The target was a conserved domain protein from Clostridium, possibly a single domain of it, with the sequence: MKSVIKILNMNSQKDSKKIQNILIHSTGVIASQTSLIKKEVTVVYDDLSIKIEKIIELIEDLGYLVI

The starting nanobody, numbered sequentially along its chain, was: QVQLVESGGGLVQAGGSLRLSCAASGRTSSLYGMGWFRQAPGKEREIVGAIRWSNDITYYADSVRGRVTISRDYAQNTVYLQMNSLKPEDTAVYYCAADTGRLGFRRFVSGEPDYWGQGTQVTVSS

Backbone model:
């Protein structure tokens, strides 16, 4: 599965690194890539291991605004 | 089910301020968040902003950024929309909305939250 998640308050490389770090340590997440210009993270994941709702919850629990 | 009741609408002069309230009742523990929409005559309903129920993270549409504040009263299950520096273009019916989805603010931004109030009229005179 591949999903694009928009994150309005991902404003710096520090934010990008926090988000990528939580995702890379999550079982079922295969890859992620951020774009600070688009304010997006693209996530490749195994939807038998993890659902998009959980991925969004992980990002929100860091204090980020997902739209 | 969740019921939403708005109050605080009315007539205000341009440059003025107004605070809208929305009381939520019913199964509010399942809410992701609450927010505000508006619909001006002849226009599509648009998001004004939203607040996440669990931690008060807020989203604001660009058209109102810097002029509105969304806050809540945990004890009364009430969400407020404080609007400042009002313009005639802010004239609309304002709707409270609530959502149980787990997809962040996506359903608010797309205009598809689960529950809606009946709306309250805000009129800004020049």
């Amino acid at each position: 599965m591949k999903s694009v998640i928009k994150i309005l308050n991902m404003n710096s490389q520090k934010d990008s690194k926090k988000i990528q770090n939580i995702l890379i340590h999550s079982t079922g997440v295969i890859a992620s890539q951020t774009s600070l210009i688009k304010k997006e993270v693209t996530v490749v994941y195994d939807d038998l291991s993890i659902k998009i709702e959980k991925i969004i919850e992980l990002i929100e629990d860091l204090g980020y605004l997902v739209i | 089910q969740v019921q939403l009741v708005e109050s605080g609408g009315g007539l205000v002069q341009a440059g003025g301020s107004l605070r809208l309230s929305c009381a939520a009742s019913g199964r509010t523990s399942s809410l992701y968040g609450m927010g505000w929409f508006r619909q001006a005559p002849g226009k599509e309903r648009e998001i004004v902003g939203a607040i996440r129920w669990s931690n008060d993270i807020t989203y604001y549409a660009d058209s109102v950024r810097g002029r509105v504040t969304i806050s809540r009263d945990y004890a009364q299950n009430t969400v407020y929309l404080q609007m400042n520096s009002l313009k005639p273009e802010d004239t609309a019916v304002y709707y409270c909305a609530a959502d149980t989805g787990r997809l962040g603010f996506r359903r608010f931004v797309s205009g598809e939250p689960d529950y809606w109030g009946q709306g309250t009229q805000v009129t800004v005179s020049s």

No measurements lie behind this account: every structure and outcome was predicted by computation.

The first candidate placed lysine in place of the nanobody's Asn55 and methionine in place of its Val109, and predicted binding was reduced. Asn55, in CDR2, had only grazed the target's Glu60, while Val109, in CDR3, had rested against the target's Ile67. The candidate could not be placed reliably, and neither mutation could be blamed individually. The starting design was retained.

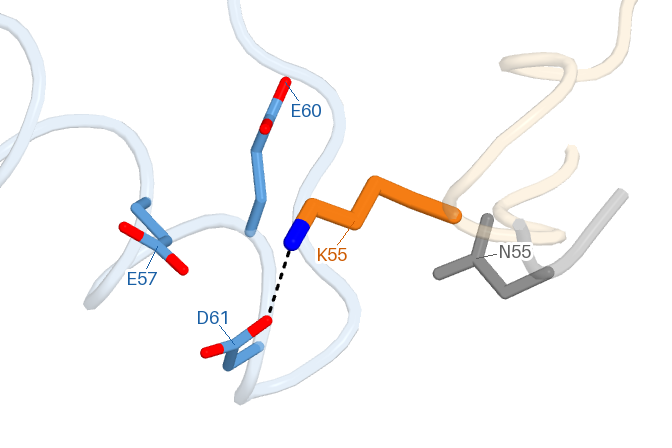
Lysine in place of Asn55 near the target's Glu57, Glu60 and Asp61, with the old side chain in gray, the new in orange and target residues in blue. The close-ups each come from a single predicted structure, whose polar contacts are dashed; the discussion ignores those that don't recur across predictions.

Alanine in place of Ile57, in CDR2, was predicted to diminish binding and was not kept. Isoleucine had lain against the target's Gly63 and Leu65. The candidate's position was uncertain, but a lone methyl group probably covered too little of this nonpolar patch.

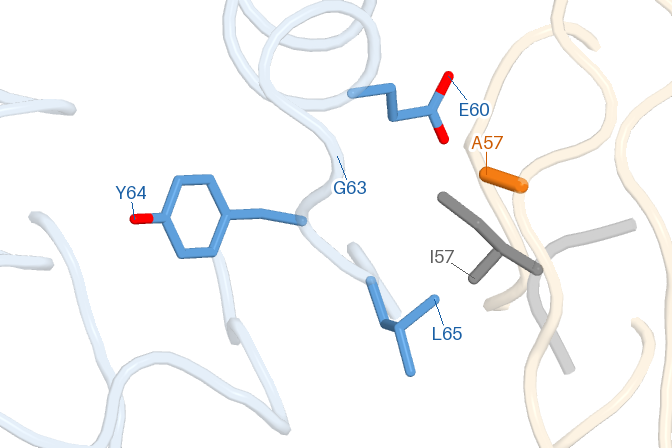
Alanine in place of Ile57, with the target's Glu60, Gly63, Tyr64 and Leu65.

Serine in place of Tyr32, combined with leucine in place of Tyr59, gave a far poorer predicted binder. Tyr32, in CDR1, had touched and hydrogen-bonded to the target's Glu60, and Tyr59, in CDR2, had leaned on the target's Leu8 and Ile67. No dependable complex emerged, and the loss of either aromatic ring might have been responsible. Both tyrosines stayed.

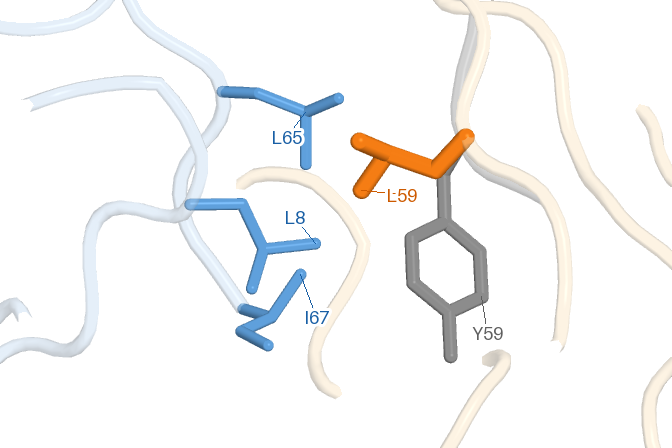
Leucine in place of Tyr59, overlaid on the earlier design's pose, with the target's Leu8, Leu65 and Ile67.

With leucine in place of Ile57 and methionine in place of Val109, predicted binding was improved. Leucine preserved the contacts with the target's Gly63 and Leu65 and also reached Glu60, while methionine met Ile67 as valine had. Both sites remained hydrophobic, perhaps with a closer fit, although the credit could not be divided. This became the best design so far.

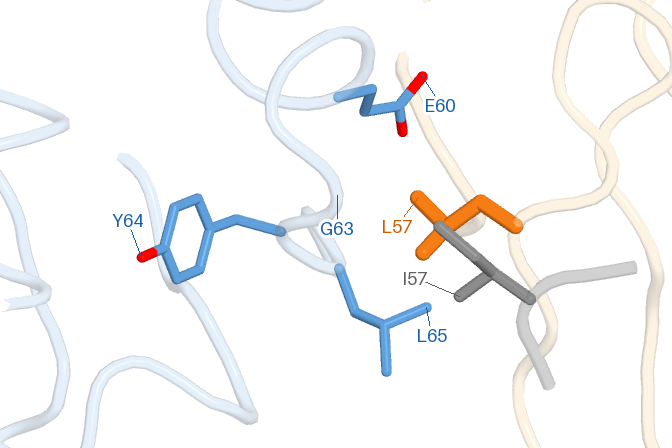
Leucine in place of Ile57, with the target's Glu60, Gly63, Tyr64 and Leu65.

On that background, histidine in place of Asn55 was predicted to boost binding. Asparagine had by then been hydrogen-bonded to the backbone of the target's Glu60; histidine instead bonded to the backbone of Asp61 and lay against that residue. The nanobody's Ser54 also gained contact with Glu60 and a hydrogen bond to Asp61, and its Arg106 reached the target's Ile56. The compact polar ring may have seated CDR2 better at the end of the target's helix. His55 joined Leu57 and Met109 in the best design so far.

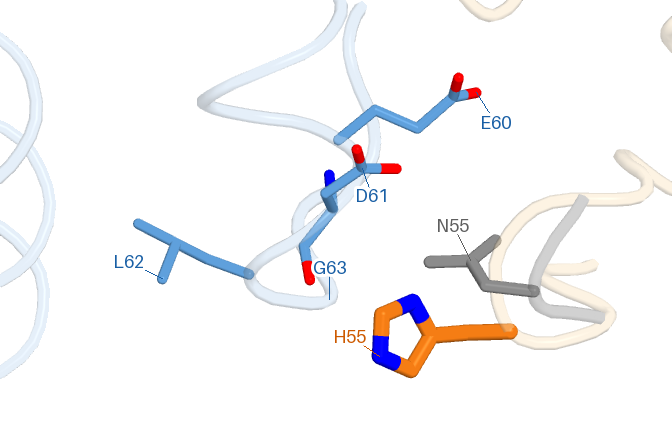
Histidine in place of Asn55, with the target's Glu60, Asp61, Leu62 and Gly63.

Aspartate in place of Arg52, in CDR2, was expected to reduce affinity sharply and was discarded. Arginine had lain against the target's Glu60 and formed a salt bridge with it. The new arrangement was uncertain, but a short acidic side chain could not reproduce that bridge and would probably repel the glutamate.

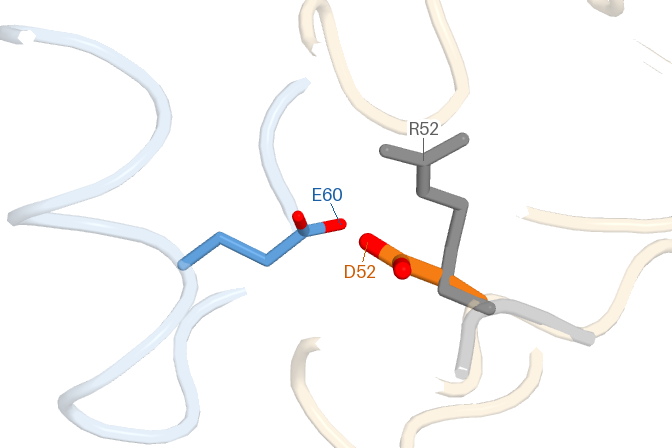
Aspartate in place of Arg52, overlaid on the earlier design's pose, with the target's Glu60.

Predicted binding was greatly reduced by glutamate in place of Met109. Methionine, like valine before it, had given the target's Ile67 a hydrophobic partner. No trustworthy placement was found, plausibly because a carboxylate is costly to strip of water beside a nonpolar side chain. Met109 was retained.

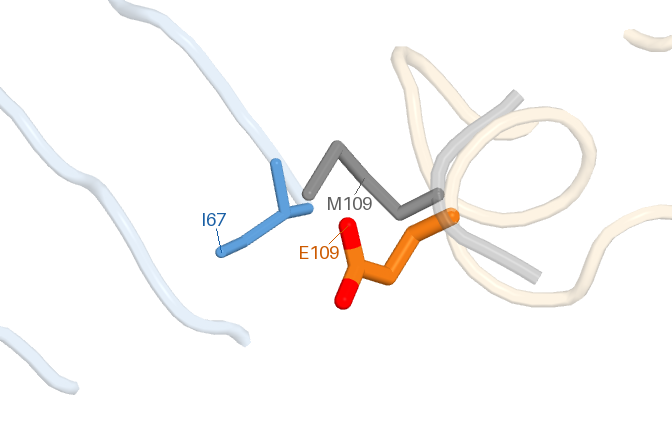
Glutamate in place of Met109, with the target's Ile67.

A candidate with asparagine in place of Arg102 and lysine in place of Arg106, both in CDR3, was a much poorer predicted binder. Arg102 had rested on the target's Glu53. Arg106 had stretched across the target's Ile56 and Ile67 and hydrogen-bonded to the backbone of Val4. The complex was poorly defined, and either the lost charge at 102 or the lost guanidinium group at 106 could have mattered. Neither mutation was carried forward.

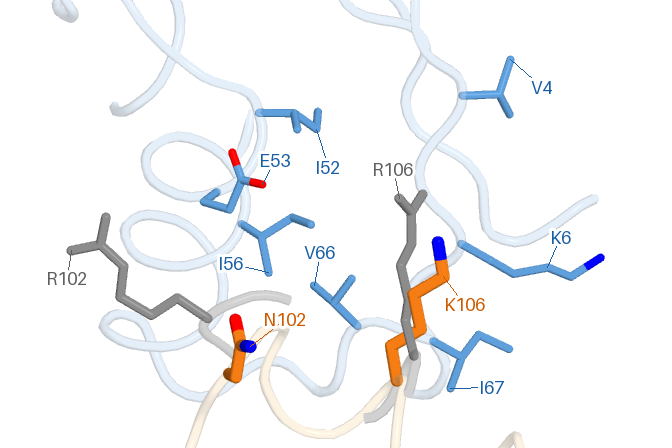
Asparagine in place of Arg102 and lysine in place of Arg106, with target residues including Val4, Glu53, Ile56 and Ile67.

Lysine in place of Arg52 was predicted to diminish binding severely. Lysine still touched the target's Glu60 and kept the salt bridge, but the nanobody's Ser54 lost its contacts with Glu60 and Asp61, and His55 lost its hydrogen bond to the Asp61 backbone. Positive charge alone therefore seemed insufficient; arginine's longer reach and flat guanidinium group may have helped position the loop. Arg52 stayed.

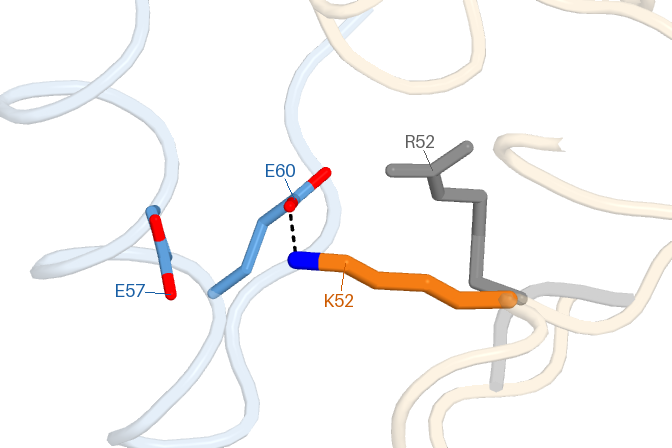
Lysine in place of Arg52, with the target's Glu57 and Glu60.

With lysine in place of Arg102, predicted binding was much reduced, and the candidate was set aside. The arginine had lain against the target's Glu53, and its replacement gave no reliable complex. Since the charge was conserved, arginine's shape or broader hydrogen-bonding capacity probably mattered on this acidic helix, which would also fit the earlier result involving asparagine.

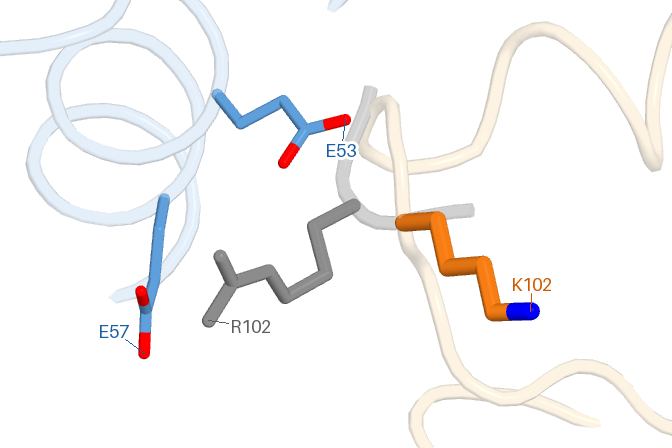
Lysine in place of Arg102, with the target's Glu53 and Glu57.

Pairing lysine in place of Arg52 with asparagine in place of Phe105 was expected to reduce affinity markedly. Besides the bridge from Arg52 to the target's Glu60, this put at risk a central CDR3 contact: Phe105 had covered the target's Leu65, Val66 and Ile67 and shared a backbone hydrogen bond with Val66. The candidate's placement was unresolved, and it was dropped. A small polar amide seemed ill suited to that hydrophobic stretch, but Lys52 alone had already been very damaging, so the effect of asparagine was unknown.

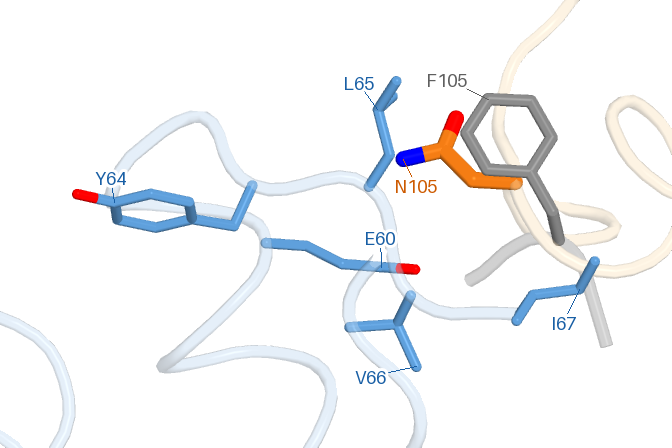
Asparagine in place of Phe105, with the target's Glu60, Tyr64, Leu65, Val66 and Ile67.

Serine in place of Thr58, together with isoleucine in place of Leu103, produced a far poorer predicted binder that was not kept. Thr58, in CDR2, had merely brushed the target's Leu65, whereas Leu103, in CDR3, had nestled against the target's Glu53 and Ile56. Isoleucine branches closer to the backbone and might have fitted that helix badly, but no convincing complex was obtained, and serine could also have contributed.

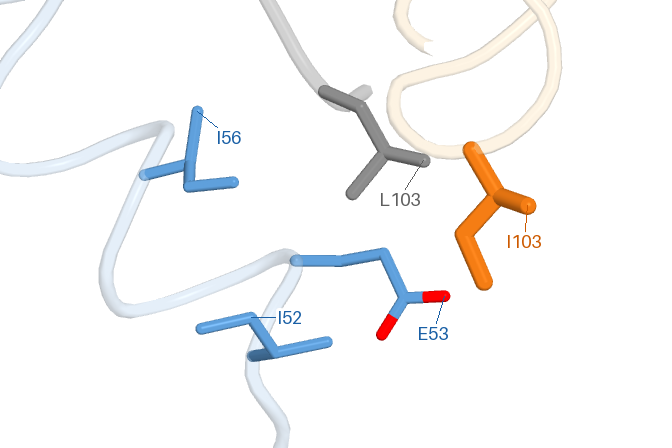
Isoleucine in place of Leu103, overlaid on the earlier design's pose, with the target's Ile52, Glu53 and Ile56.

Serine in place of Leu57 was predicted to diminish binding greatly. Leucine had covered the target's Gly63 and Leu65, and with serine the nanobody's position became uncertain. As with alanine, the side chain was probably too small for this patch, and it was polar as well. Leu57 remained.

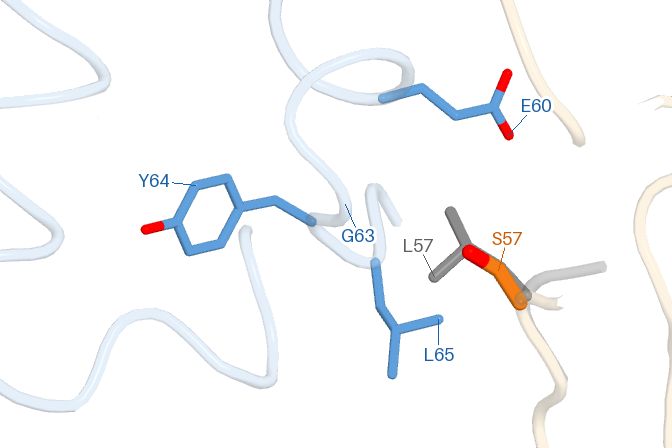
Serine in place of Leu57, overlaid on the earlier design's pose, with the target's Glu60, Gly63, Tyr64 and Leu65.

Phenylalanine in place of Thr58 left predicted binding much reduced and was rejected. Threonine's slight contact with the target's Leu65 did not explain so large an effect, and the candidate yielded no dependable complex. The bulky ring may have disturbed the nanobody's own structure around CDR2.

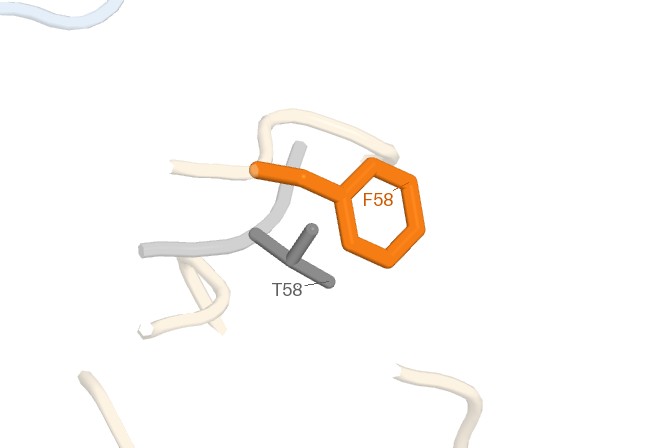
Phenylalanine in place of Thr58, with no target residue close enough to be drawn.

Asparagine in place of Leu57 with arginine in place of Tyr59 was expected to reduce affinity substantially. Leu57 had contacted the target's Gly63 and Leu65, and Tyr59 the target's Leu8. Polar or charged groups presumably suited these nonpolar partners poorly, though the complex was uncertain and the two effects could not be separated. The best design so far was unchanged.

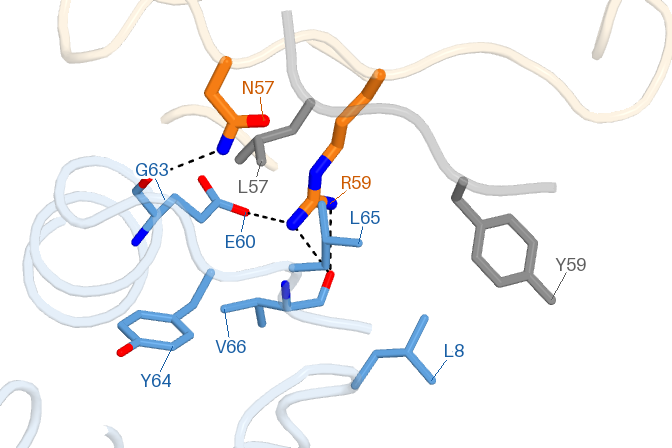
Asparagine in place of Leu57 and arginine in place of Tyr59, with target residues including Leu8, Gly63 and Leu65.

Asparagine in place of Tyr32 with serine in place of Gly101, in CDR3, gave a better predicted binder. Neither position touched the target consistently before or after, as Tyr32 no longer held its original contact with Glu60. Elsewhere, the nanobody's Arg52 stopped lying against Glu60 but kept its salt bridge, and Ser54 and His55 lost their hydrogen bonds to the target's Asp61. The contacts thus did not explain the gain, which may have arisen from loop conformation and could not be assigned to either mutation. Both were kept.

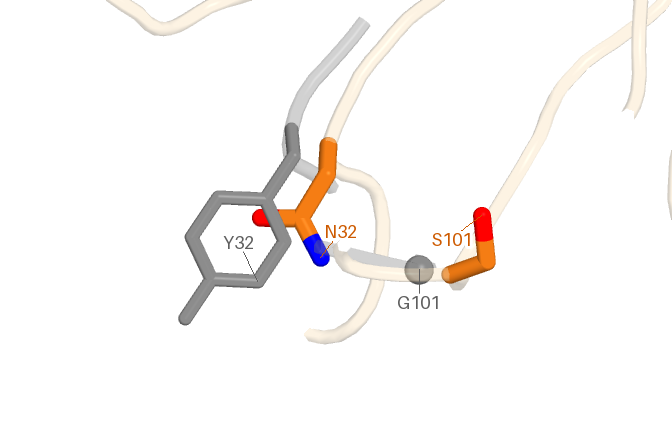
Asparagine in place of Tyr32 and serine in place of Gly101, with no target residue close enough to be drawn.

That candidate, carrying Asn32, His55, Leu57, Ser101 and Met109, was the best overall. It was a far better predicted binder than the starting design, with a confidently modelled interface, and its sequence was: QVQLVESGGGLVQAGGSLRLSCAASGRTSSLNGMGWFRQAPGKEREIVGAIRWSHDLTYYADSVRGRVTISRDYAQNTVYLQMNSLKPEDTAVYYCAADTSRLGFRRFMSGEPDYWGQGTQVTVSS

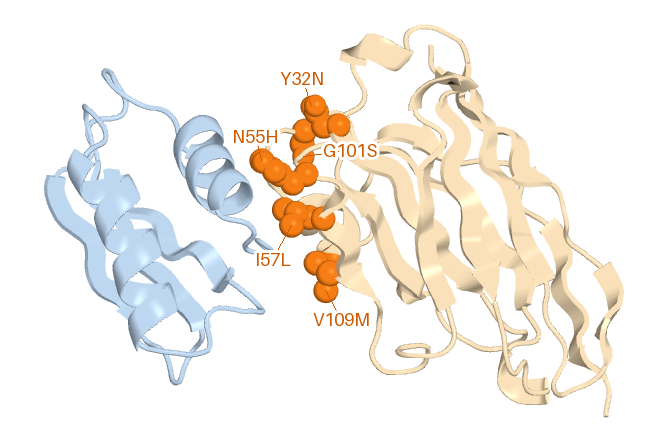
The whole final complex, with the target in pale blue, the nanobody in pale orange and side chains that differ from the start as orange spheres.

Overall, the predictions favored a binder that served both an acidic helix and a neighboring hydrophobic surface. On the helix, they favored arginine at nanobody positions 52 and 102, forming salt bridges to the target's Glu60 and Glu57 respectively, and histidine at 55 against Asp61. The hydrophobic surface was matched by substantial nonpolar or aromatic side chains: Leu57 on the target's Gly63 and Leu65, Tyr59 on Leu8, Phe105 along Leu65 to Ile67, and Met109 on Ile67. Leu103 and Arg106 covered the target's Ile56, while hydrogen bonds from Phe105 and Arg106 engaged the target's backbone. The evidence for positions 59, 103, 105 and 106 rested on contacts and paired mutations only. The predictions disfavored replacing Arg52 or Arg102, even with lysine, and argued against small or polar residues at 57, an acid at 109 and a bulky ring at 58.